# Substitutions in a minibinder against an XRE family transcriptional regulator

The target was an XRE family transcriptional regulator from Actinomycetes.

Target sequence: MPEDDLASVLDAVAPRLRALRRRRGLTLAEVAEATGISVSTLSRLESGGRKPALDLLLPLARHYRVPLDDLVGAPATGDPRIHPRPVRRHGHVIIPLSREGADPQAFKQVLPGRDPRDPTDRPRQRTHEGSDWMYVLHGRVLLLLGDEEVVLEAGEAAEFDTRTPHAFLSAGPEVAEVLGLFSKDGQQVHVRG

Starting binder sequence: MGSYKEMLKRLIEVYVAVLSSLSRRTDDEEDLEFLLEEVNRMIEHLDRFIENPGNDDEDRAFARRMRERSREIRSRLEESLERARR

A model of the two together, with the target as the first chain:
Amino acid sequence: MPEDDLASVLDAVAPRLRALRRRRGLTLAEVAEATGISVSTLSRLESGGRKPALDLLLPLARHYRVPLDDLVGAPATGDPRIHPRPVRRHGHVIIPLSREGADPQAFKQVLPGRDPRDPTDRPRQRTHEGSDWMYVLHGRVLLLLGDEEVVLEAGEAAEFDTRTPHAFLSAGPEVAEVLGLFSKDGQQVHVRG
Amino acid sequence: MGSYKEMLKRLIEVYVAVLSSLSRRTDDEEDLEFLLEEVNRMIEHLDRFIENPGNDDEDRAFARRMRERSREIRSRLEESLERARR
């Protein structure tokens, strides 16, 4: 019985690092500047020419904003199964529903309830390349889209270009839950209603 | 509405499969309680999906299948939660 699990895990890190970088539209030089790792070392890491070590993986995990487990947890055999790890940030929960590198990316999101009378409990609107589609499974969602505010009830959906400043949060004291798709360039999202 | 409905059904199917996978790999009490809440909310949504007059018989059959799977996941989570509590 082979005990090559460590070697298999390490072999899978290289293609995963490359996929993460490319999916985020980053060059090796940009990652090198952000992490302090030389371009040549990053290139070798992504090609399999350098064994990954913790001192290299930790700054990469922080830069890519993924848990270290996601970098090393992907099986070397290219396991087709989804490895969903809920990501908990500021009361939000995000559950990936697609494989790393998929386009569109699918996710489930839990938005914490809030006091609707508290005006300071609003997230900053953000922009990024692509488009979002979302569907409200439970509760009510307040979608901030530029200067507009839209309330979505359970069973309703919205689609928007993510270059428009946007944010969404629960519309009230109950949690809200959404299913979502994100496409990086919008090129593959033909689900606009 | 038709094109969004097929995509929605696919996403629901994937999410139920993810809940099934997590239910088999989670032994932490707080995480199990979170998953139980998620499964209960999915069942509620599927009940509403079945009652929605905009859905046809094929849509309702899909929703009943997902509800059955969700109830099985709920049972597993309840057993796991009992084990986690002692």

All structures and outcomes here were computed, and none came from measurement.

## L8K and L11F

The first candidate combined L8K and L11F in helix 1, and computed binding went down sharply. In the starting binder, Leu8 had rested against target Tyr135, and Leu11 against target Trp133, Leu179 and Leu181. The variant could not be placed reliably. Either a charge or a bulky ring might have disrupted this hydrophobic patch, but their effects could not be separated.

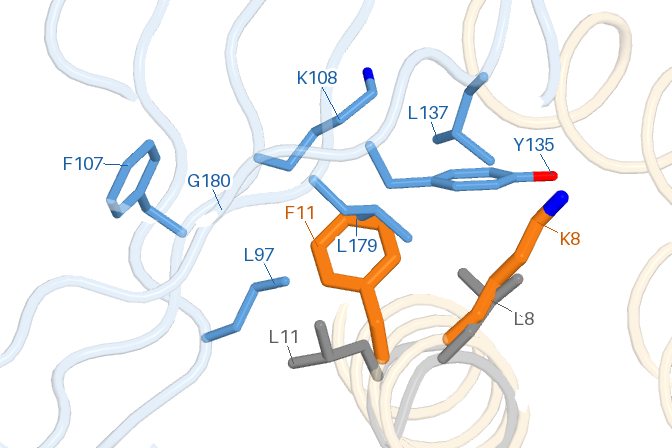
L8K and L11F overlaid on the earlier pose, with old side chains gray, new ones orange, and target residues, including Tyr135 and Leu179, blue. Each close-up shows one of several predicted models, with close polar atoms joined by dashes; some don't hold up in repeat predictions, and the text doesn't count them.

## L22R

L22R, further along helix 1, came out behind in the prediction. The leucine had lain against Pro84 in a target loop, and with arginine no dependable binding mode emerged. The proline ring probably suited a compact nonpolar partner better than a long, charged one.

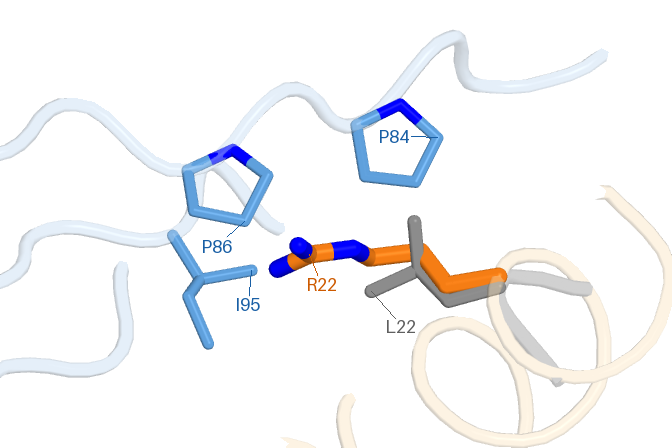
L22R overlaid on the earlier pose, with target Pro84, Pro86 and Ile95.

## H45K

In helix 2, H45K brought a large predicted loss. Binder His45 had packed against target Tyr135 and Leu137, whereas the lysine variant had no convincing placement. A flexible, charged chain was presumably a poor replacement for a flat ring on this strand.

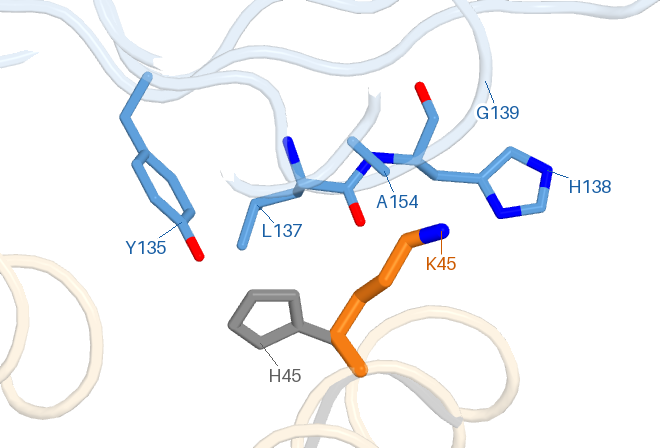
H45K superimposed on the earlier pose, with target Tyr135, Leu137 and His138.

## S21E

The predicted effect of S21E was positive. Serine at this helix 1 position had made no consistent contact, while glutamate reached target Pro84. Since proline has no charge to pair with, the benefit may have come from packing by the longer side chain. The substitution was carried forward.

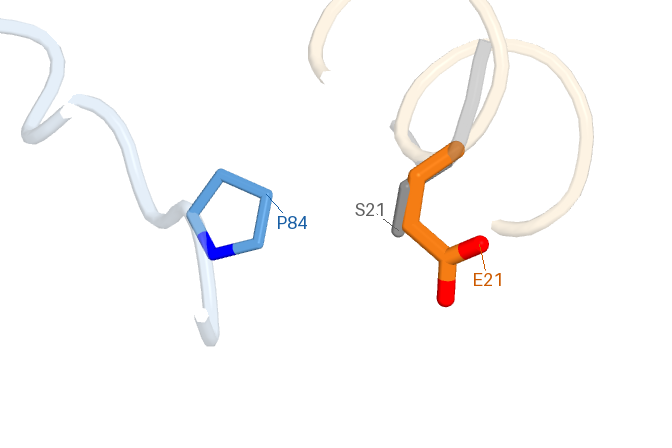
S21E beside target Pro84.

## S3Q and F34V

With S3Q and F34V, computed binding went down relative to the best design so far. Binder Ser3 had only grazed target Val191, and glutamine found no lasting partner. Phe34 in helix 2 had covered target Val93, Ile95 and Val110, none of which valine held. The binder shifted, losing the salt bridge from its Asp31 to target Arg88 and the packing of its Met42 on target Leu137. Removing the ring seemed the likelier cause, though this pair did not isolate it.

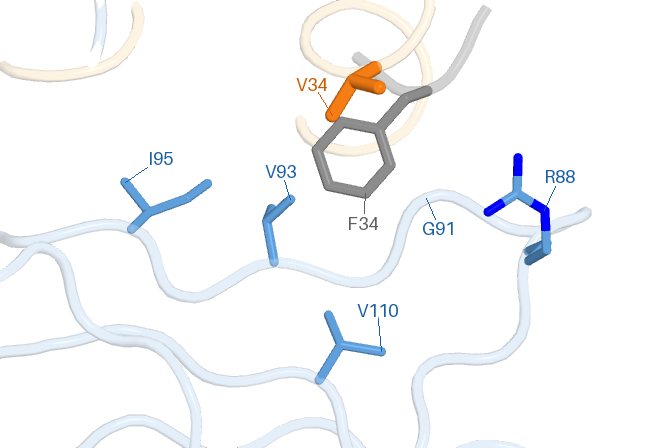
F34V with target Arg88, Val93, Ile95 and Val110.

## V14R and F49L

Together, V14R and F49L gave a predicted gain. In helix 1, Val14 had touched target Leu97, and the longer arginine reached target Ile82 as well. In helix 2, Phe49 had lacked a regular partner, and leucine only brushed target Tyr135. Binder His45 also gained a hydrogen bond to the backbone of target Leu137. Neither substitution could be credited alone, and both were kept.

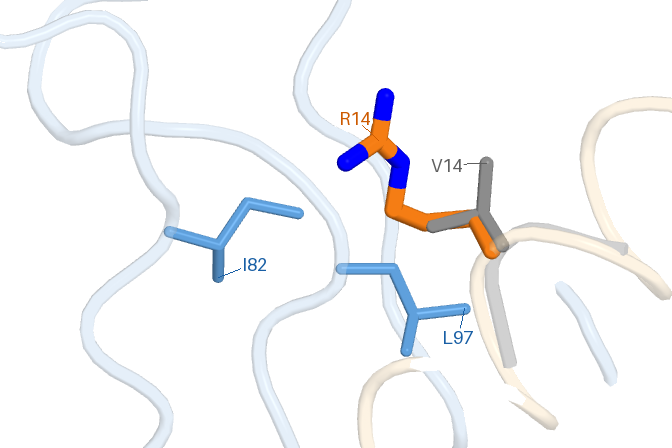
V14R with target Ile82 and Leu97.

## L11F and V18L

The candidate carrying L11F and V18L came out far behind in the prediction. Binder Leu11 had sat among target Trp133, Leu179 and Leu181, and binder Val18 against target Ile82, Pro84 and Leu97. The new complex was too uncertain to interpret. Both candidates containing L11F had now fared badly, suggesting crowding at position 11, although each carried another substitution.

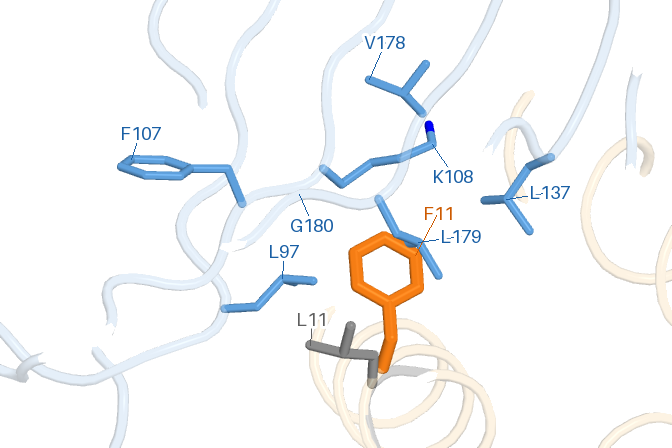
L11F overlaid on the earlier pose, with target Leu97, Lys108 and Leu179.

## Y15T

Y15T sent computed binding steeply down. From the middle of helix 1, Tyr15 had contacted target Leu97, Lys108 and Leu179 and formed a hydrogen bond to that lysine. The threonine variant yielded no trustworthy complex. Threonine has a hydroxyl too, but probably lacked the reach and surface of the aromatic ring.

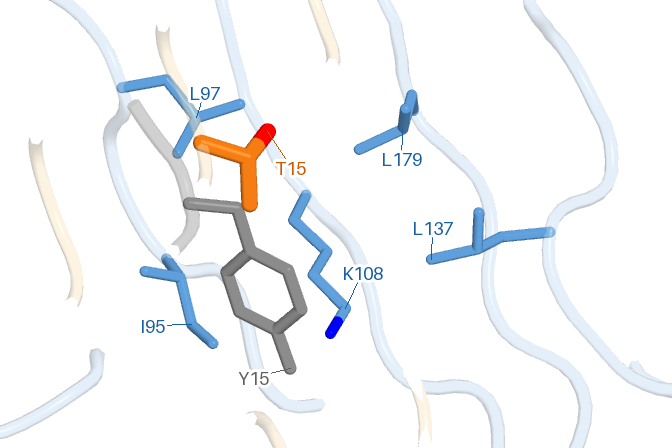
Y15T with target Leu97, Lys108 and Leu179.

## L8F

The predicted effect of L8F was negative. Phenylalanine kept the leucine's contact with target Tyr135 and added target Met134 and Ala157. However, binder Leu11 lost target Trp133, and binder Phe34 lost target Val110. The larger side chain seemed to gain its contacts at the expense of the fit elsewhere.

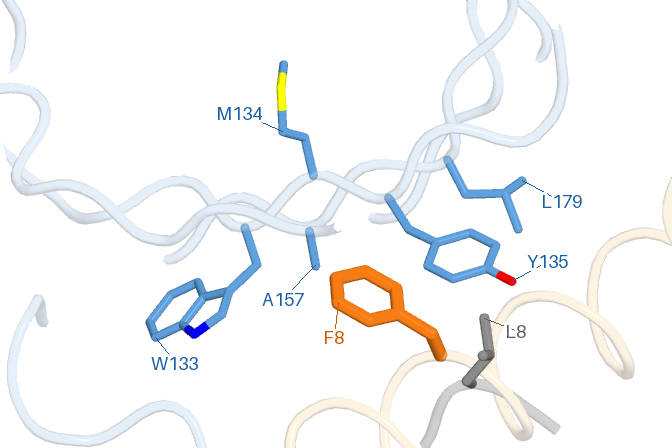
L8F with target Trp133, Met134, Tyr135 and Ala157.

## R41I

R41I came out ahead in the prediction and was carried forward. Arg41 in helix 2 had lain against target His138 and Val175 and formed a salt bridge with target Glu177. Isoleucine retained only the His138 contact, so the contacts did not explain the gain. An exposed salt bridge can be worth little, and a less flexible side chain may have been easier to seat.

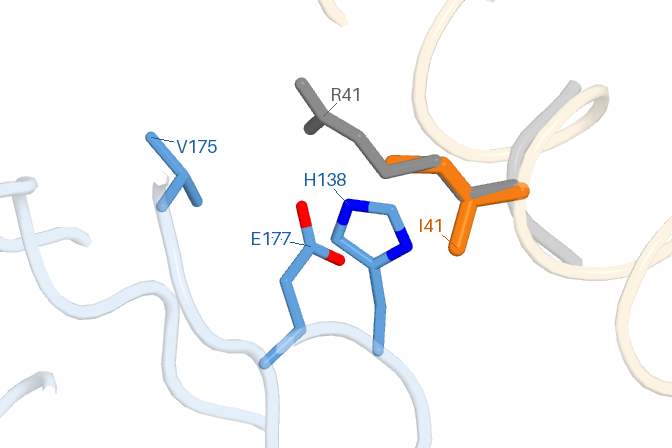
R41I with target His138, Val175 and Glu177.

## S3Y and Y4L

S3Y with Y4L left computed binding about where it was, and neither was kept. Binder position 3 had no stable contact before or after. Next to it, Tyr4 had touched target Trp133 and Ala157, and leucine still met the tryptophan, which may have been enough.

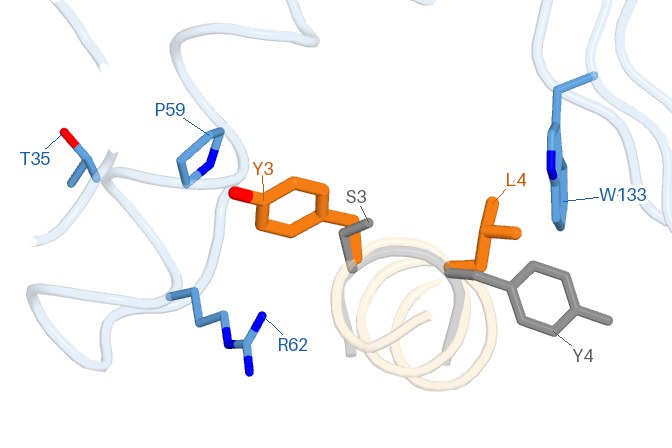
S3Y and Y4L, with the old binder laid onto the new pose, and target Thr35, Pro59, Arg62 and Trp133.

## S3N and F34L

Pairing S3N with F34L produced a predicted loss. Binder position 3, previously free, now just skimmed target Arg192. Leucine at position 34 traded the ring's packing on target Val93, Ile95 and Val110 for glancing contacts with Pro86, Arg88 and Val93. If that exchange was responsible, hydrophobic character alone was insufficient there.

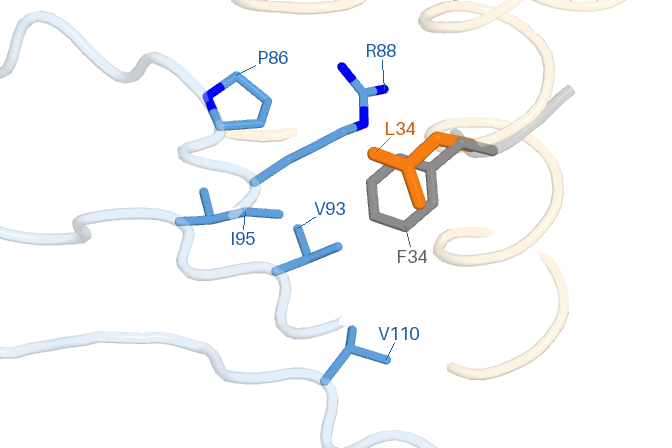
F34L with target Pro86, Arg88, Val93, Ile95 and Val110.

## H45F

H45F came out level in the prediction, so histidine stayed. Phenylalanine preserved the packing on target Tyr135 and Leu137 but gave up the hydrogen bonds to Tyr135 and the Leu137 backbone. Set beside the lysine result, this suggested that a ring mattered more here than hydrogen bonding.

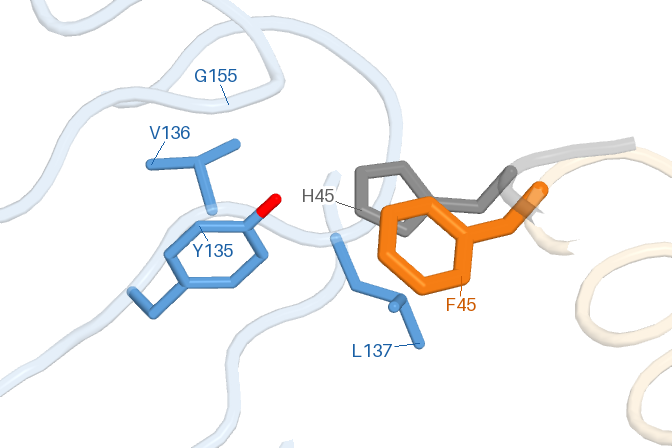
H45F with target Tyr135, Val136 and Leu137.

## S3D and L8I

The predicted effect of S3D with L8I was roughly neutral, and the best design so far stood. Aspartate, like serine, did not engage the target. Isoleucine met target Trp133 and Tyr135 as leucine had, although binder Tyr4 lost target Ala157. Position 8 apparently tolerated different branching at the same size.

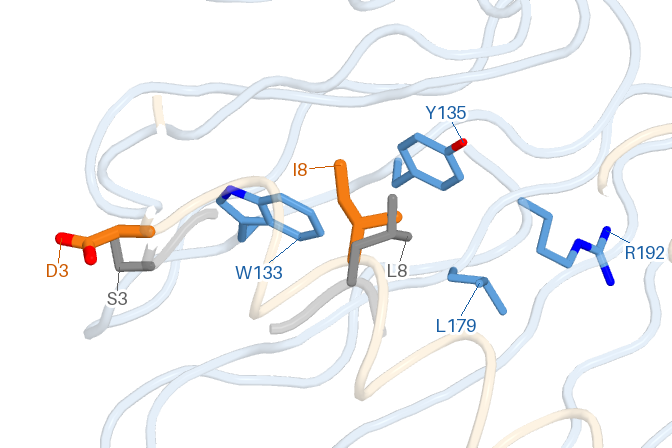
S3D and L8I with target Trp133, Tyr135, Leu179 and Arg192.

## S3Q and R14H

Computed binding hardly moved with S3Q and R14H, and the pair was not retained. Binder position 3 again had no steady partner. Histidine kept the arginine's packing on target Leu97 and added a hydrogen bond to its backbone. Binder Tyr4 gained a hydrogen bond to target Glu159 while losing target Ala157. Arginine thus did not appear essential at position 14.

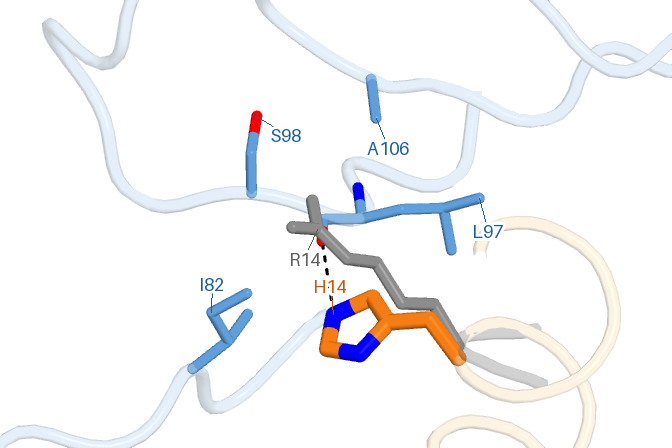
R14H with target Ile82, Leu97 and Ser98.

## F34E

On its own, F34E caused a predicted loss. Glutamate gave up the packing on target Val93, Ile95 and Val110 and paired with target Arg88. Binder Asp31 lost its own salt bridge to that arginine, and binder Leu22 lost target Pro86. Swapping one ion pair for another probably could not repay the missing hydrophobic cover.

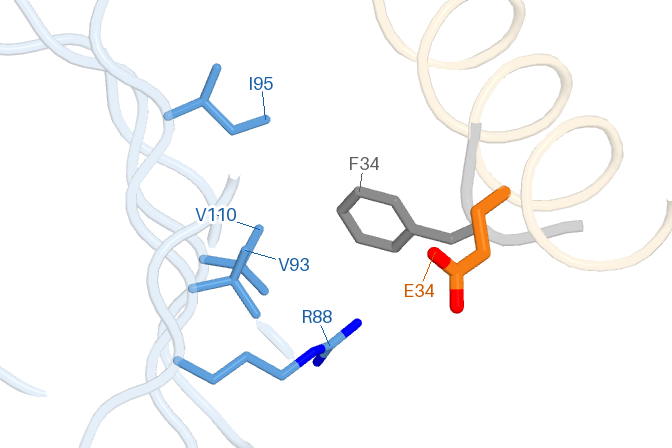
F34E with target Arg88, Val93, Ile95 and Val110.

## S3Y and L11W

The predicted effect of S3Y with L11W was strongly negative. Unlike serine, tyrosine reached target His190 and Arg192. Tryptophan kept target Leu181 but exchanged Trp133 and Leu179 for Leu97, Ser98 and Ala106. Along helix 1, Tyr4 lost target Ala157, Leu8 lost target Trp133, and Tyr15 traded target Leu179 for Ile95. Because S3Y had been tolerated in another pair, excess bulk at position 11 was the more plausible cause.

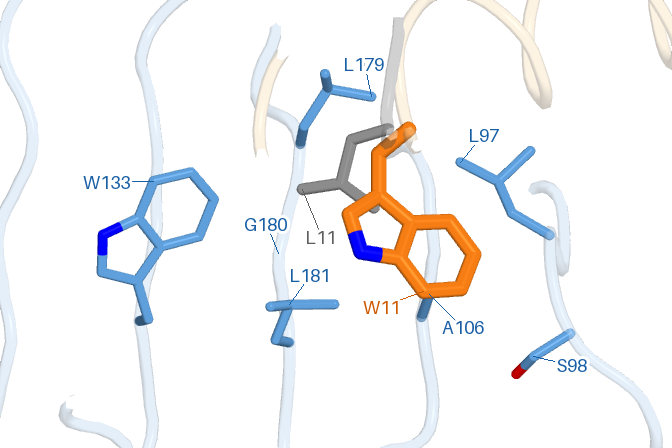
L11W with target Leu97, Ala106, Trp133, Leu179 and Leu181.

## The design with V14R, S21E, R41I and F49L

The best design overall carried V14R, S21E, R41I and F49L, and came out far ahead of the start in the prediction.

Final binder sequence: MGSYKEMLKRLIERYVAVLSELSRRTDDEEDLEFLLEEVNIMIEHLDRLIENPGNDDEDRAFARRMRERSREIRSRLEESLERARR

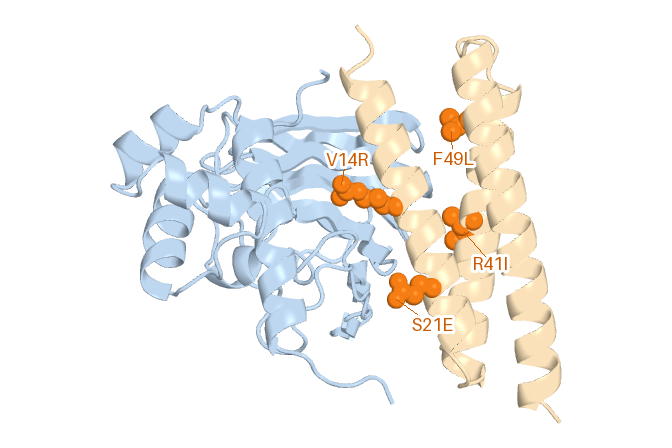
The final complex, with the target pale blue, the binder pale orange, and the side chains changed by V14R, S21E, R41I and F49L as orange spheres.

## What the predictions favored

The predictions favored closely fitted nonpolar side chains across the target's strands. On helix 1, that meant leucine or isoleucine at position 8 against target Trp133 and Tyr135, leucine at 11 against target Trp133, Leu179 and Leu181, and tyrosine at 15 reaching target Lys108. On helix 2, it meant phenylalanine at 34 over target Val93, Ile95 and Val110, and a histidine or phenylalanine ring at 45 against target Tyr135 and Leu137.

Around this core, the models preferred binder Glu21 and Leu22 beside target Pro84, and isoleucine over arginine at 41. Binder Arg14 and Leu49 were favored as a pair, with histidine apparently serving as well at 14. Position 3 seemed permissive, and position 4 accepted leucine.

The predictions argued against shrinking binder positions 15 or 34, and against arginine at 22, glutamate at 34, lysine at 45 or phenylalanine at 8. Aromatic residues at 11 and lysine at 8 also looked unfavorable, though they appeared only in paired substitutions. Added contacts brought no predicted gain when they came at the cost of the central packing.